# A minibinder against a mixed nonpolar and acidic site on a histidine kinase

This site on a histidine kinase sets exposed nonpolar side chains beside a cluster of acids. A binder has to cover the first while accommodating the second, because burying a charge without a partner is costly. All structures and binding outcomes described here came from computation, not from experiment.

The target sequence, which may be one domain of the kinase: MNQIDPALDFSTVIASTVHDMKNSLAMLMQAHSQWLARLPQSQREGAEQGVIDFEFAHLNGMLVQLLGLYKLGVNQLPLQPAYHELDDFIEAQLAAHQEVFASRGIIATYEVDPLSPLGFFDRELVASVLANCINNAIRYARESLLITVSDEAGQLVLSINDDGDGYPAQMLERQADYVQGIHHSSGSTGLGLYFANRIAALHQRNGVEGRTEISNGGPLGGGVFSLYLP

The starting minibinder: SIFLQDYINFLLQNTDKDDFRNMSKKERKEFLEAMLKAAKKLQKKRKKRGEGDSADDEFLDRLESDEDFQEELFDAYLN

This is the structural model for those sequences.
């Protein structure tokens, strides 16, 4: 018996609802920015503003992640890879978060291996992964965030490094579970790792799939999130 | 030889030839644009160090605008 696919009806509701939420959030962000622009400079800064800016970026990242995960589940997320100049790509990601960095007192920098200036990936999907990972790094960072891009054994590696306390040991031990969708009370961080790993795995070359990895230490001594693209 | 031509050839040599053969015309245009961005950024750094040459600028301008020259470059890479 052929039945109407409930995922199509539910997918329309979910996509429309997420779209409306993103639009409402964007309008709130713009209204808030305009309100701030009318205030004296002394009233535009402070811990409260840093929290507000971070929460706007965090909510936007969660909505992008929710829609992406849903589209993955219904096979509506085709990969559109192309060659990208990596300095330009990373600068764009940092610019998109500049208000959050400024409000939270975070100095964000990047380093690209000059011998590997190009990467082959889906710009929009990888940008969405980086946006969520940058927000996570901002949560743990003390003062600094560093994005590094290099070639490791023929794979492009994009890493987000912070100077905070790093990931809990339990999360590092269970990261294989989180990237496979086996959740052990990890909350939104575990779901974010799952999303990132699914986007990475869409990128495939010569039987090698993209992947993600979390670790501690790195150049800033804090948490490290790494995205491997073949 | 022209320095940035050697650089563009270096970027091509780091690309799998079979992957390049399978690219559409649009995909090759996007790849060329990415290479041009990288080369322009390198030339800007070289000019700040006093190492830039007008021949490099002319090479990049031609590579960006001359489709026959682009095809010659790609054909030389593949053969």
């Amino acid at each position: 018996m052929n039945q109407i696919d409930p995922a199509l009806d539910f997918s329309t509701v979910i996509a429309s609802t997420v779209h409306d939420m993103k639009n409402s959030l964007a309008m709130l962000m713009q209204a808030h920015s305009q309100w701030l622009a009318r205030l004296p400079q002394s009233q535009r800064e402070g811990a409260e503003q840093g929290v507000i800016d971070f929460e706007f970026a965090h909510l936007n990242g969660m909505l992008v992640q929710l829609l992406g995960l849903y589209k993955l589940g219904v096979n509506q997320l085709p990969l559109q890879p192309a060659y990208h100049e990596l300095d330009d790509f990373i600068e764009a990601q940092l610019a998109a978060h500049q208000e959050v960095f400024a409000s939270r007192g975070i100095i964000a920098t990047y380093e690209v291996d000059p011998l590997s200036p190009l990467g082959f990936f889906d710009r929009e999907l990888v940008a969405s992964v980086l946006a969520n990972c940058i927000n996570n790094a901002i949560r743990y960072a003390r003062e600094s965030l560093l994005i590094t891009v290099s070639d490791e054994a023929g794979q492009l590696v994009l890493s987000i490094n912070d100077d905070g306390d790093g990931y809990p040991a339990q999360m590092l031990e269970r990261q294989a579970d989180y990237v496979q969708g086996i959740h052990h009370s990890s909350g939104s961080t575990g779901l974010g790792l799952y999303f990132a790993n699914r986007i990475a795995a869409l990128h495939q070359r010569n039987g090698v799939e993209g992947r993600t990895e979390i670790s501690n230490g790195g150049p800033l001594g804090g948490g490290v999130f790494s995205l491997y693209l073949p | 030889s022209i320095f940035l031509q050697d650089y563009i050839n270096f970027l091509l040599q780091n690309t799998d030839k079979d992957d390049f053969r399978n690219m559409s015309k649009k995909e090759r245009k996007e790849f060329l644009e990415a290479m041009l961005k990288a080369a322009k950024k390198l030339q800007k750094k070289r000019k700040k160090r006093g190492e830039g040459d007008s021949a490099d600028d002319e090479f990049l301008d031609r590579l960006e605008s001359d489709e026959d020259f682009q095809e010659e470059l790609f054909d030389a890479y593949l053969n």

The target presented Y83, H84, E85, L118 and F120 on strands, D87, D88 and E91 on a helix, and P114, L115, P117 and R205 on loops. The binder met it mainly through helices 1 and 3. Residues numbered up to 79 below are the binder's, and higher numbers are the target's. Each mutant was made from, and compared with, the best design so far, called the template.

## Around the target's P117 and L118

M35F replaced a methionine in binder helix 3 that only grazed the target's L118. Predicted binding was weaker, and the template was kept. The phenylalanine did rest against L118, so the contacts do not explain the loss, although a rigid ring may have fitted the binder's own interior less well.

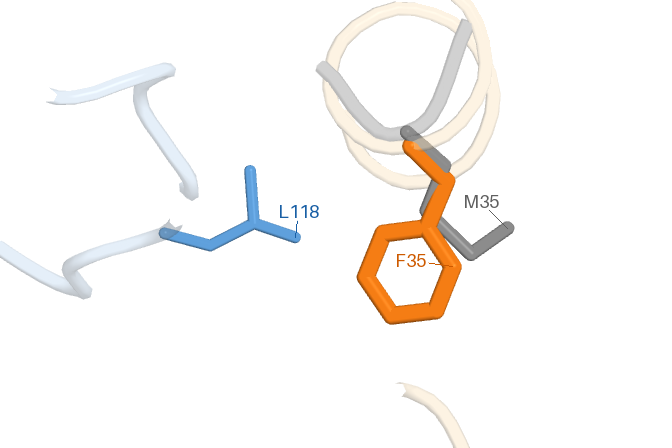
M35F beside the target's L118, with the old side chain in gray, the new one in orange and the target in blue. Here and below, any dashes link polar atoms that lie close in one sampled model; a bond that most other predictions lack is treated as absent in the text.

In helix 1, L11M changed a leucine that lay against the target's P117. The mutant ranked about level with the template and was set aside. Methionine reached both P117 and L118, and the binder's Y7 settled against P117, but this wider coverage brought no predicted benefit.

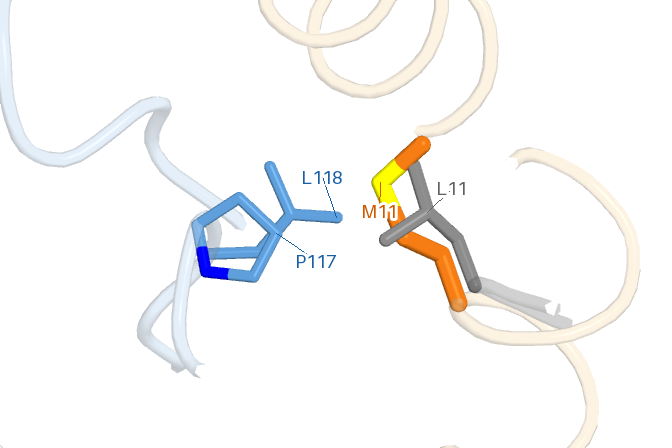
L11M with the target's P117 and L118.

R28K exchanged basic residues at a helix 3 position with no lasting target contact. Predicted binding was essentially unchanged, so R28 stayed. Lysine also remained clear of the target, and it preserved the charge.

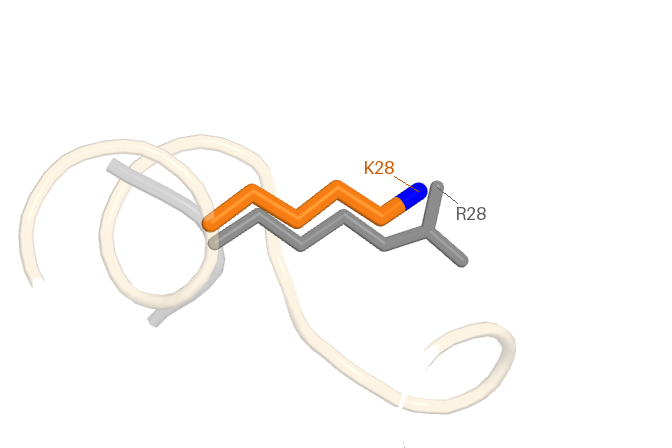
R28K, with no target residue near enough to be drawn.

## The face of binder helix 3

E30K and A34D were made together in helix 3, where E30 had brushed the target's A82 and Y83, and A34 had sat against Y83 and H84. The pair was predicted to diminish binding sharply and was dropped. No reliable binding pose emerged. An aspartate pressed against the target near its E85 could be unfavorable, but the two mutations' effects could not be separated.

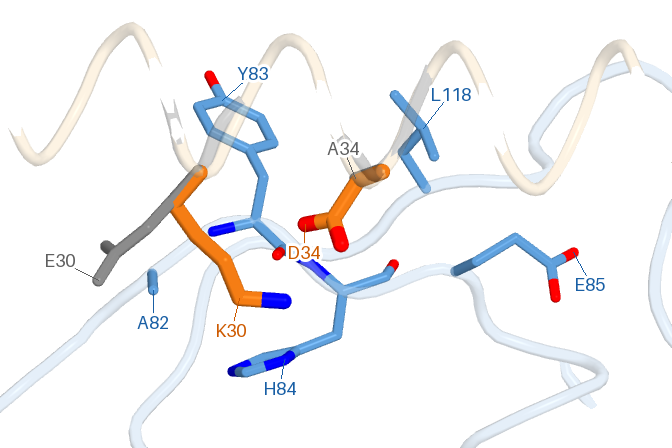
A34D and E30K laid onto the template's pose, with the target's A82, Y83, H84, E85 and L118.

One turn along the helix, A38F put a ring in place of an alanine that touched the target's P117. A large predicted loss followed, and the mutant was discarded. It could not be placed on the target with confidence, possibly because the ring needed more room than the site offered.

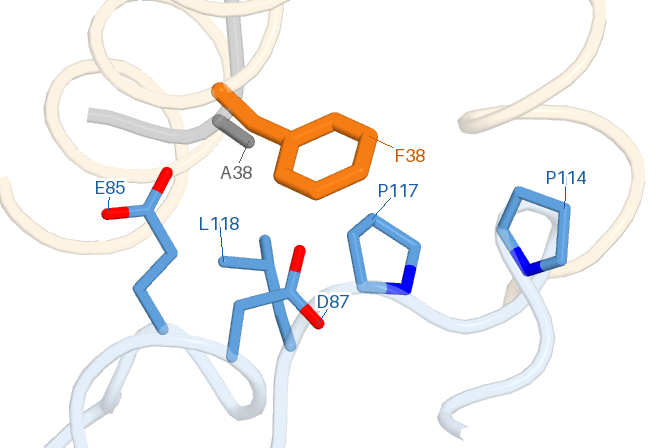
A38F among the target's E85, D87, P114, P117 and L118.

A38N gave the same alanine beside P117 a modest polar side chain. This mutant also ranked far lower, so A38 remained. Its pose was again uncertain. That two such different residues fared alike suggested a close approach with space for little beyond a methyl group.

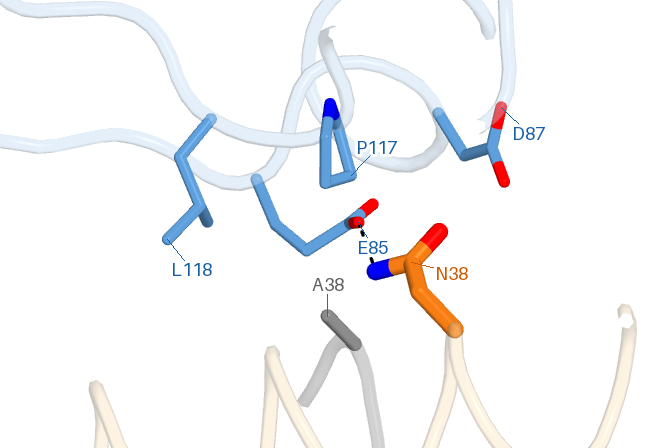
A38N among the target's E85, D87, P117 and L118.

D19Q was paired with A34W. D19, in helix 2, had been marginally in touch with the target's R205, while A34 faced Y83 and H84. The modelled interface deteriorated severely, and neither mutation was kept. With no dependable pose to inspect, crowding by the tryptophan was a plausible cause, though D19Q may have contributed.

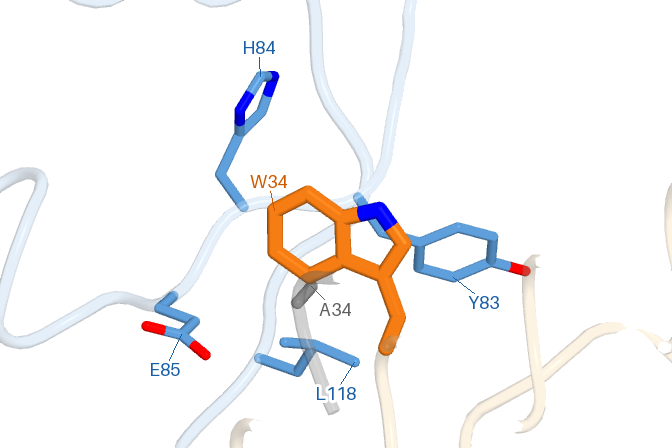
A34W with the target's Y83, H84, E85 and L118.

E30D shortened the glutamate that skimmed the target's A82 and Y83. The ranking hardly moved, and the template stood. Aspartate held no steady contact with the target, which implied that the original light touch mattered little.

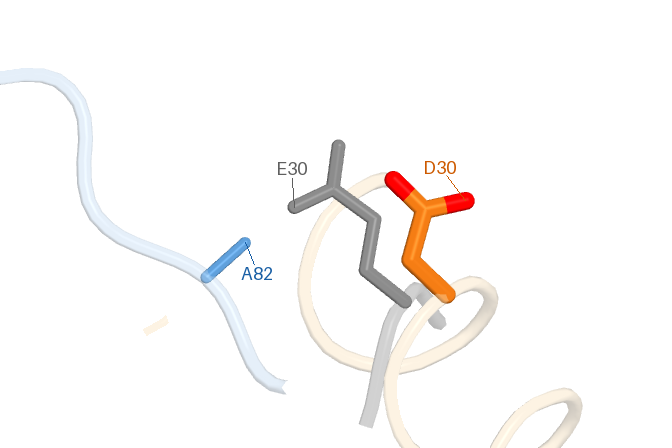
E30D near the target's A82.

## The charged edges and the strand at Y83

K41R altered a helix 3 lysine that lay along the target's E85 and D87 and formed a salt bridge with E85. Predicted binding was stronger, and this mutant became the template. Arginine kept that bridge and added bridges to D87 and E91. The binder's K37 also nestled against D88, while F31 lost contact with L118. The broad guanidinium group probably suited the clustered acids because it can donate hydrogen bonds in several directions.

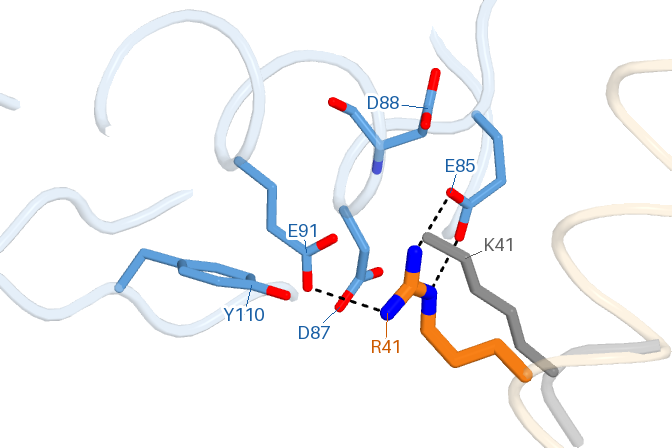
K41R with the target's E85, D87, D88, E91 and Y110.

D19E lengthened an aspartate that had no persistent target contact in this template. The mutation was predicted to leave binding much as it was, and it was not retained. Glutamate formed a salt bridge with the target's R205, and F31 regained L118. An exposed ion pair may do little more than repay the water it displaces.

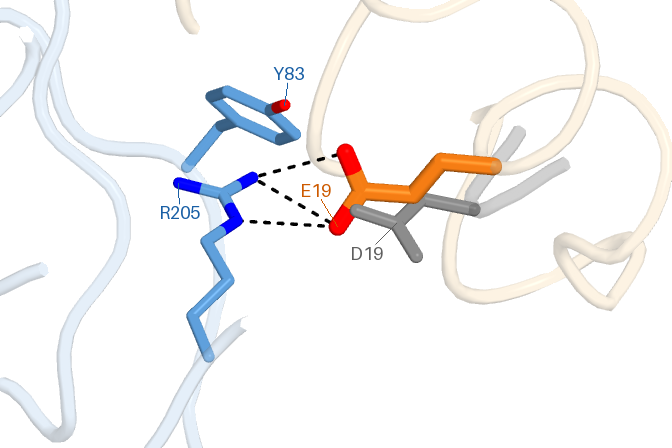
D19E with the target's Y83 and R205.

A34R placed a long, basic side chain where alanine met the target's Y83 and H84. It ranked far below the template and was rejected. Yet arginine kept both contacts and hydrogen-bonded to the Y83 backbone, while F31 reached L118 and R41 bridged to D88. These contacts do not account for the result, though partly burying a charge may have cost more than they returned.

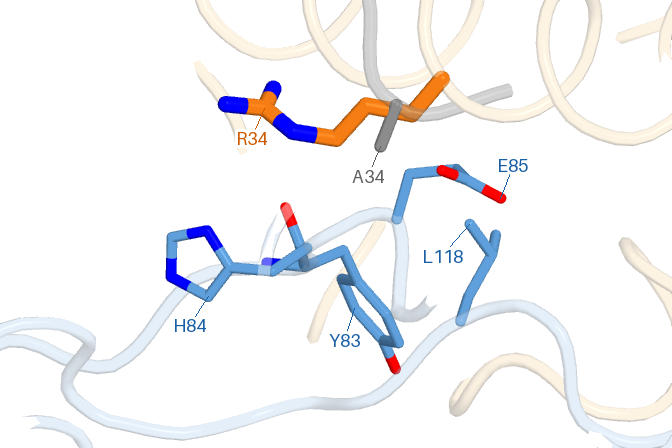
A34R with the target's Y83, H84, E85 and L118.

Y7L and A34F came as a pair. Y7, in helix 1, had lightly touched the target's P114 and P117, and A34 still adjoined Y83 and H84. The predicted loss was large, so the template was unchanged. No trustworthy pose was found. A ring at position 34 may have been too bulky, but removal of the tyrosine could not be ruled out as a cause.

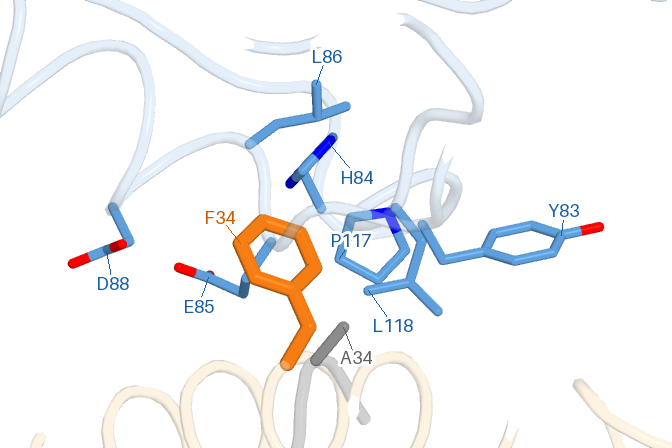
A34F laid onto the template's pose, with target residues including Y83, H84, E85 and L118.

## Binder helices 1 and 3 across the nonpolar patch

F10H replaced a helix 1 phenylalanine that by then only grazed the target's L115. It was predicted to boost binding and joined K41R in the template. Histidine formed a hydrogen bond to the L115 backbone, and F31 again lay against L118. The likely advantage was a ring able to satisfy an exposed backbone group on the loop, which phenylalanine could not do.

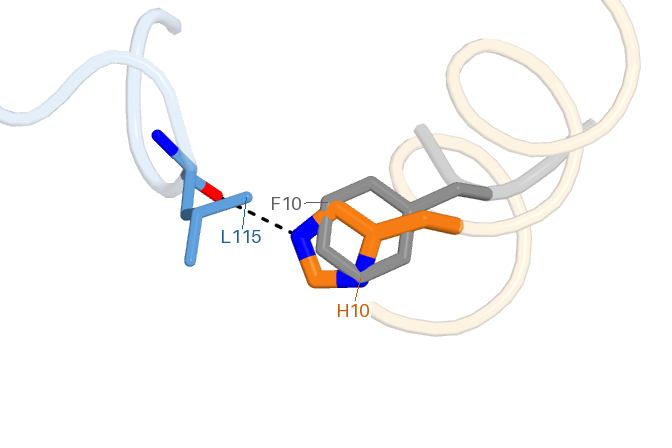
F10H beside the target's L115.

D19W was combined with F31I. D19 had made faint contact with the target's R205, and F31, in helix 3, had spanned Y83 and L118. The mutant ranked lower and was not carried forward. Tryptophan found the target's F120, while isoleucine kept Y83 but no longer reached L118. That reduced coverage may have mattered, although neither mutation was tested alone.

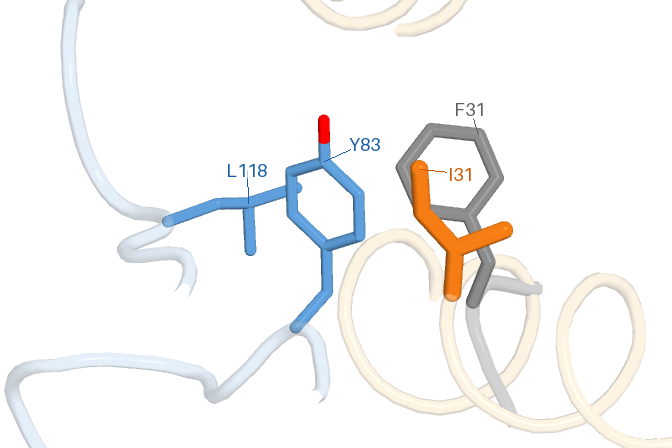
F31I with the target's Y83 and L118.

A34L enlarged the alanine against the target's Y83 and H84 to a leucine. Predicted binding held steady, and the template kept its alanine. Leucine touched Y83 and L118 instead, and R41 gained a salt bridge to D88. The position evidently had room for a medium aliphatic side chain, perhaps because it could turn toward L118.

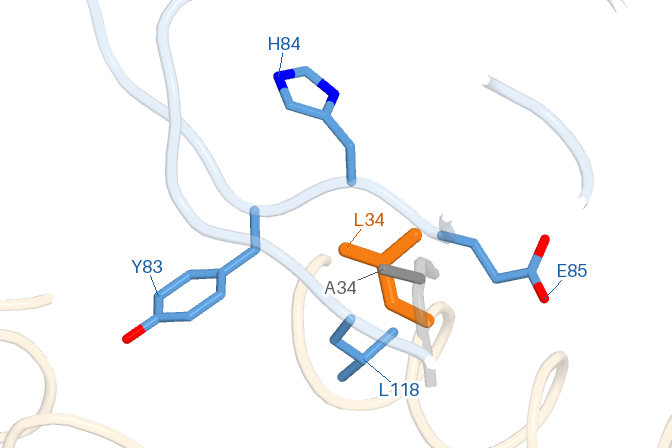
A34L with the target's Y83, H84, E85 and L118.

E30Q removed the charge from a glutamate at the fringe of the target's A82. No appreciable change was predicted, and E30 stayed. Glutamine made the same glancing contact, consistent with a peripheral position where the acid contributed little.

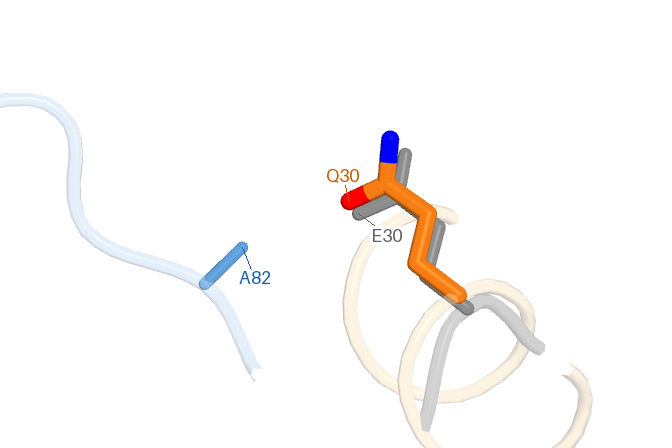
E30Q near the target's A82.

L11M was repeated on the template carrying F10H and K41R, where L11 still rested on the target's P117. Once more it ranked about the same and was left out. As before, methionine extended to L118 and Y7 leaned on P117. The flexible side chain may have lost enough freedom on binding to offset the extra contact.

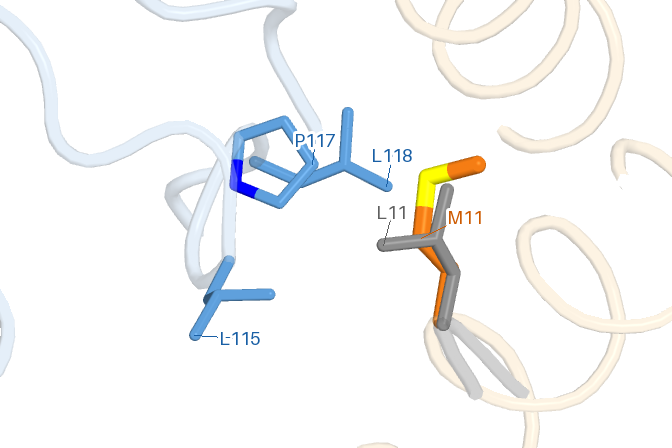
L11M with the target's L115, P117 and L118.

L11I and A34L together changed the leucine on the target's P117 and the alanine on Y83 and H84. The modelled interface improved, and both mutations were adopted. I11 covered P117 and L118, and L34 covered Y83 and L118. The binder's T15 and D19 also closed onto Y83, with D19 forming a hydrogen bond to it. Since A34L alone had been neutral, L11I appeared to be needed, but whether it sufficed or worked jointly with L34 remained untested.

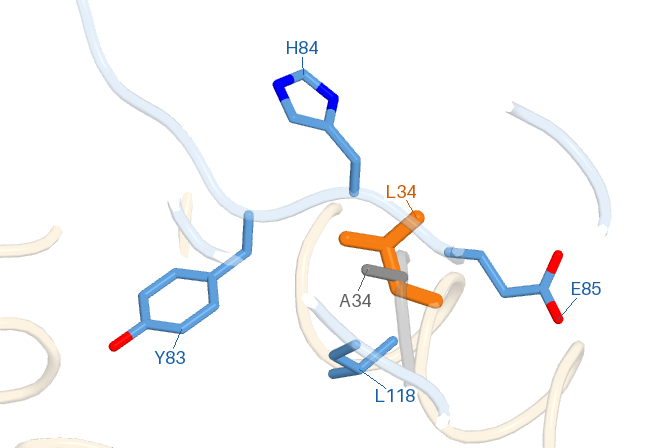
A34L with the target's Y83, H84, E85 and L118.

## What the site asks of a binder

The best design carried F10H, L11I, A34L and K41R. It ranked far higher than the start, and its interface was predicted with confidence.

Its sequence: SIFLQDYINHILQNTDKDDFRNMSKKERKEFLELMLKAAKRLQKKRKKRGEGDSADDEFLDRLESDEDFQEELFDAYLN

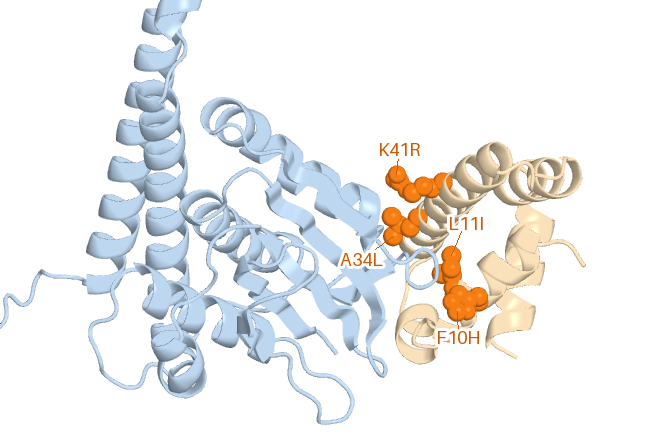
The final complex, with the target in pale blue, the binder in pale orange and the side chains that differ from the start as orange spheres.

The predictions favor close nonpolar coverage of the target's Y83, P117 and L118. In the final model this came chiefly from the binder's I11, F31, L34 and A38, with T15, D19 and M23 also surrounding Y83. Position 38 appears to need a very small side chain. Position 34 accepts alanine or leucine, the latter ranking best alongside isoleucine at 11.

Around that patch, the predictions favor well-placed polar partners: arginine at 41 for the target's E85, D87 and E91, and histidine at 10 for the L115 backbone. The final model also had K37 paired with D88, D19 paired with R205, and Y7 hydrogen-bonded to the P114 backbone, though their individual worth was not established.

They argue against phenylalanine or asparagine at 38, phenylalanine at 35 and arginine at 34. Aspartate and aromatic residues at 34 are also suspect, as is isoleucine at 31, but these were tried only with a second mutation. Conservative changes at 28 and 30 offer little, and an added contact is not in itself a sign of stronger predicted binding.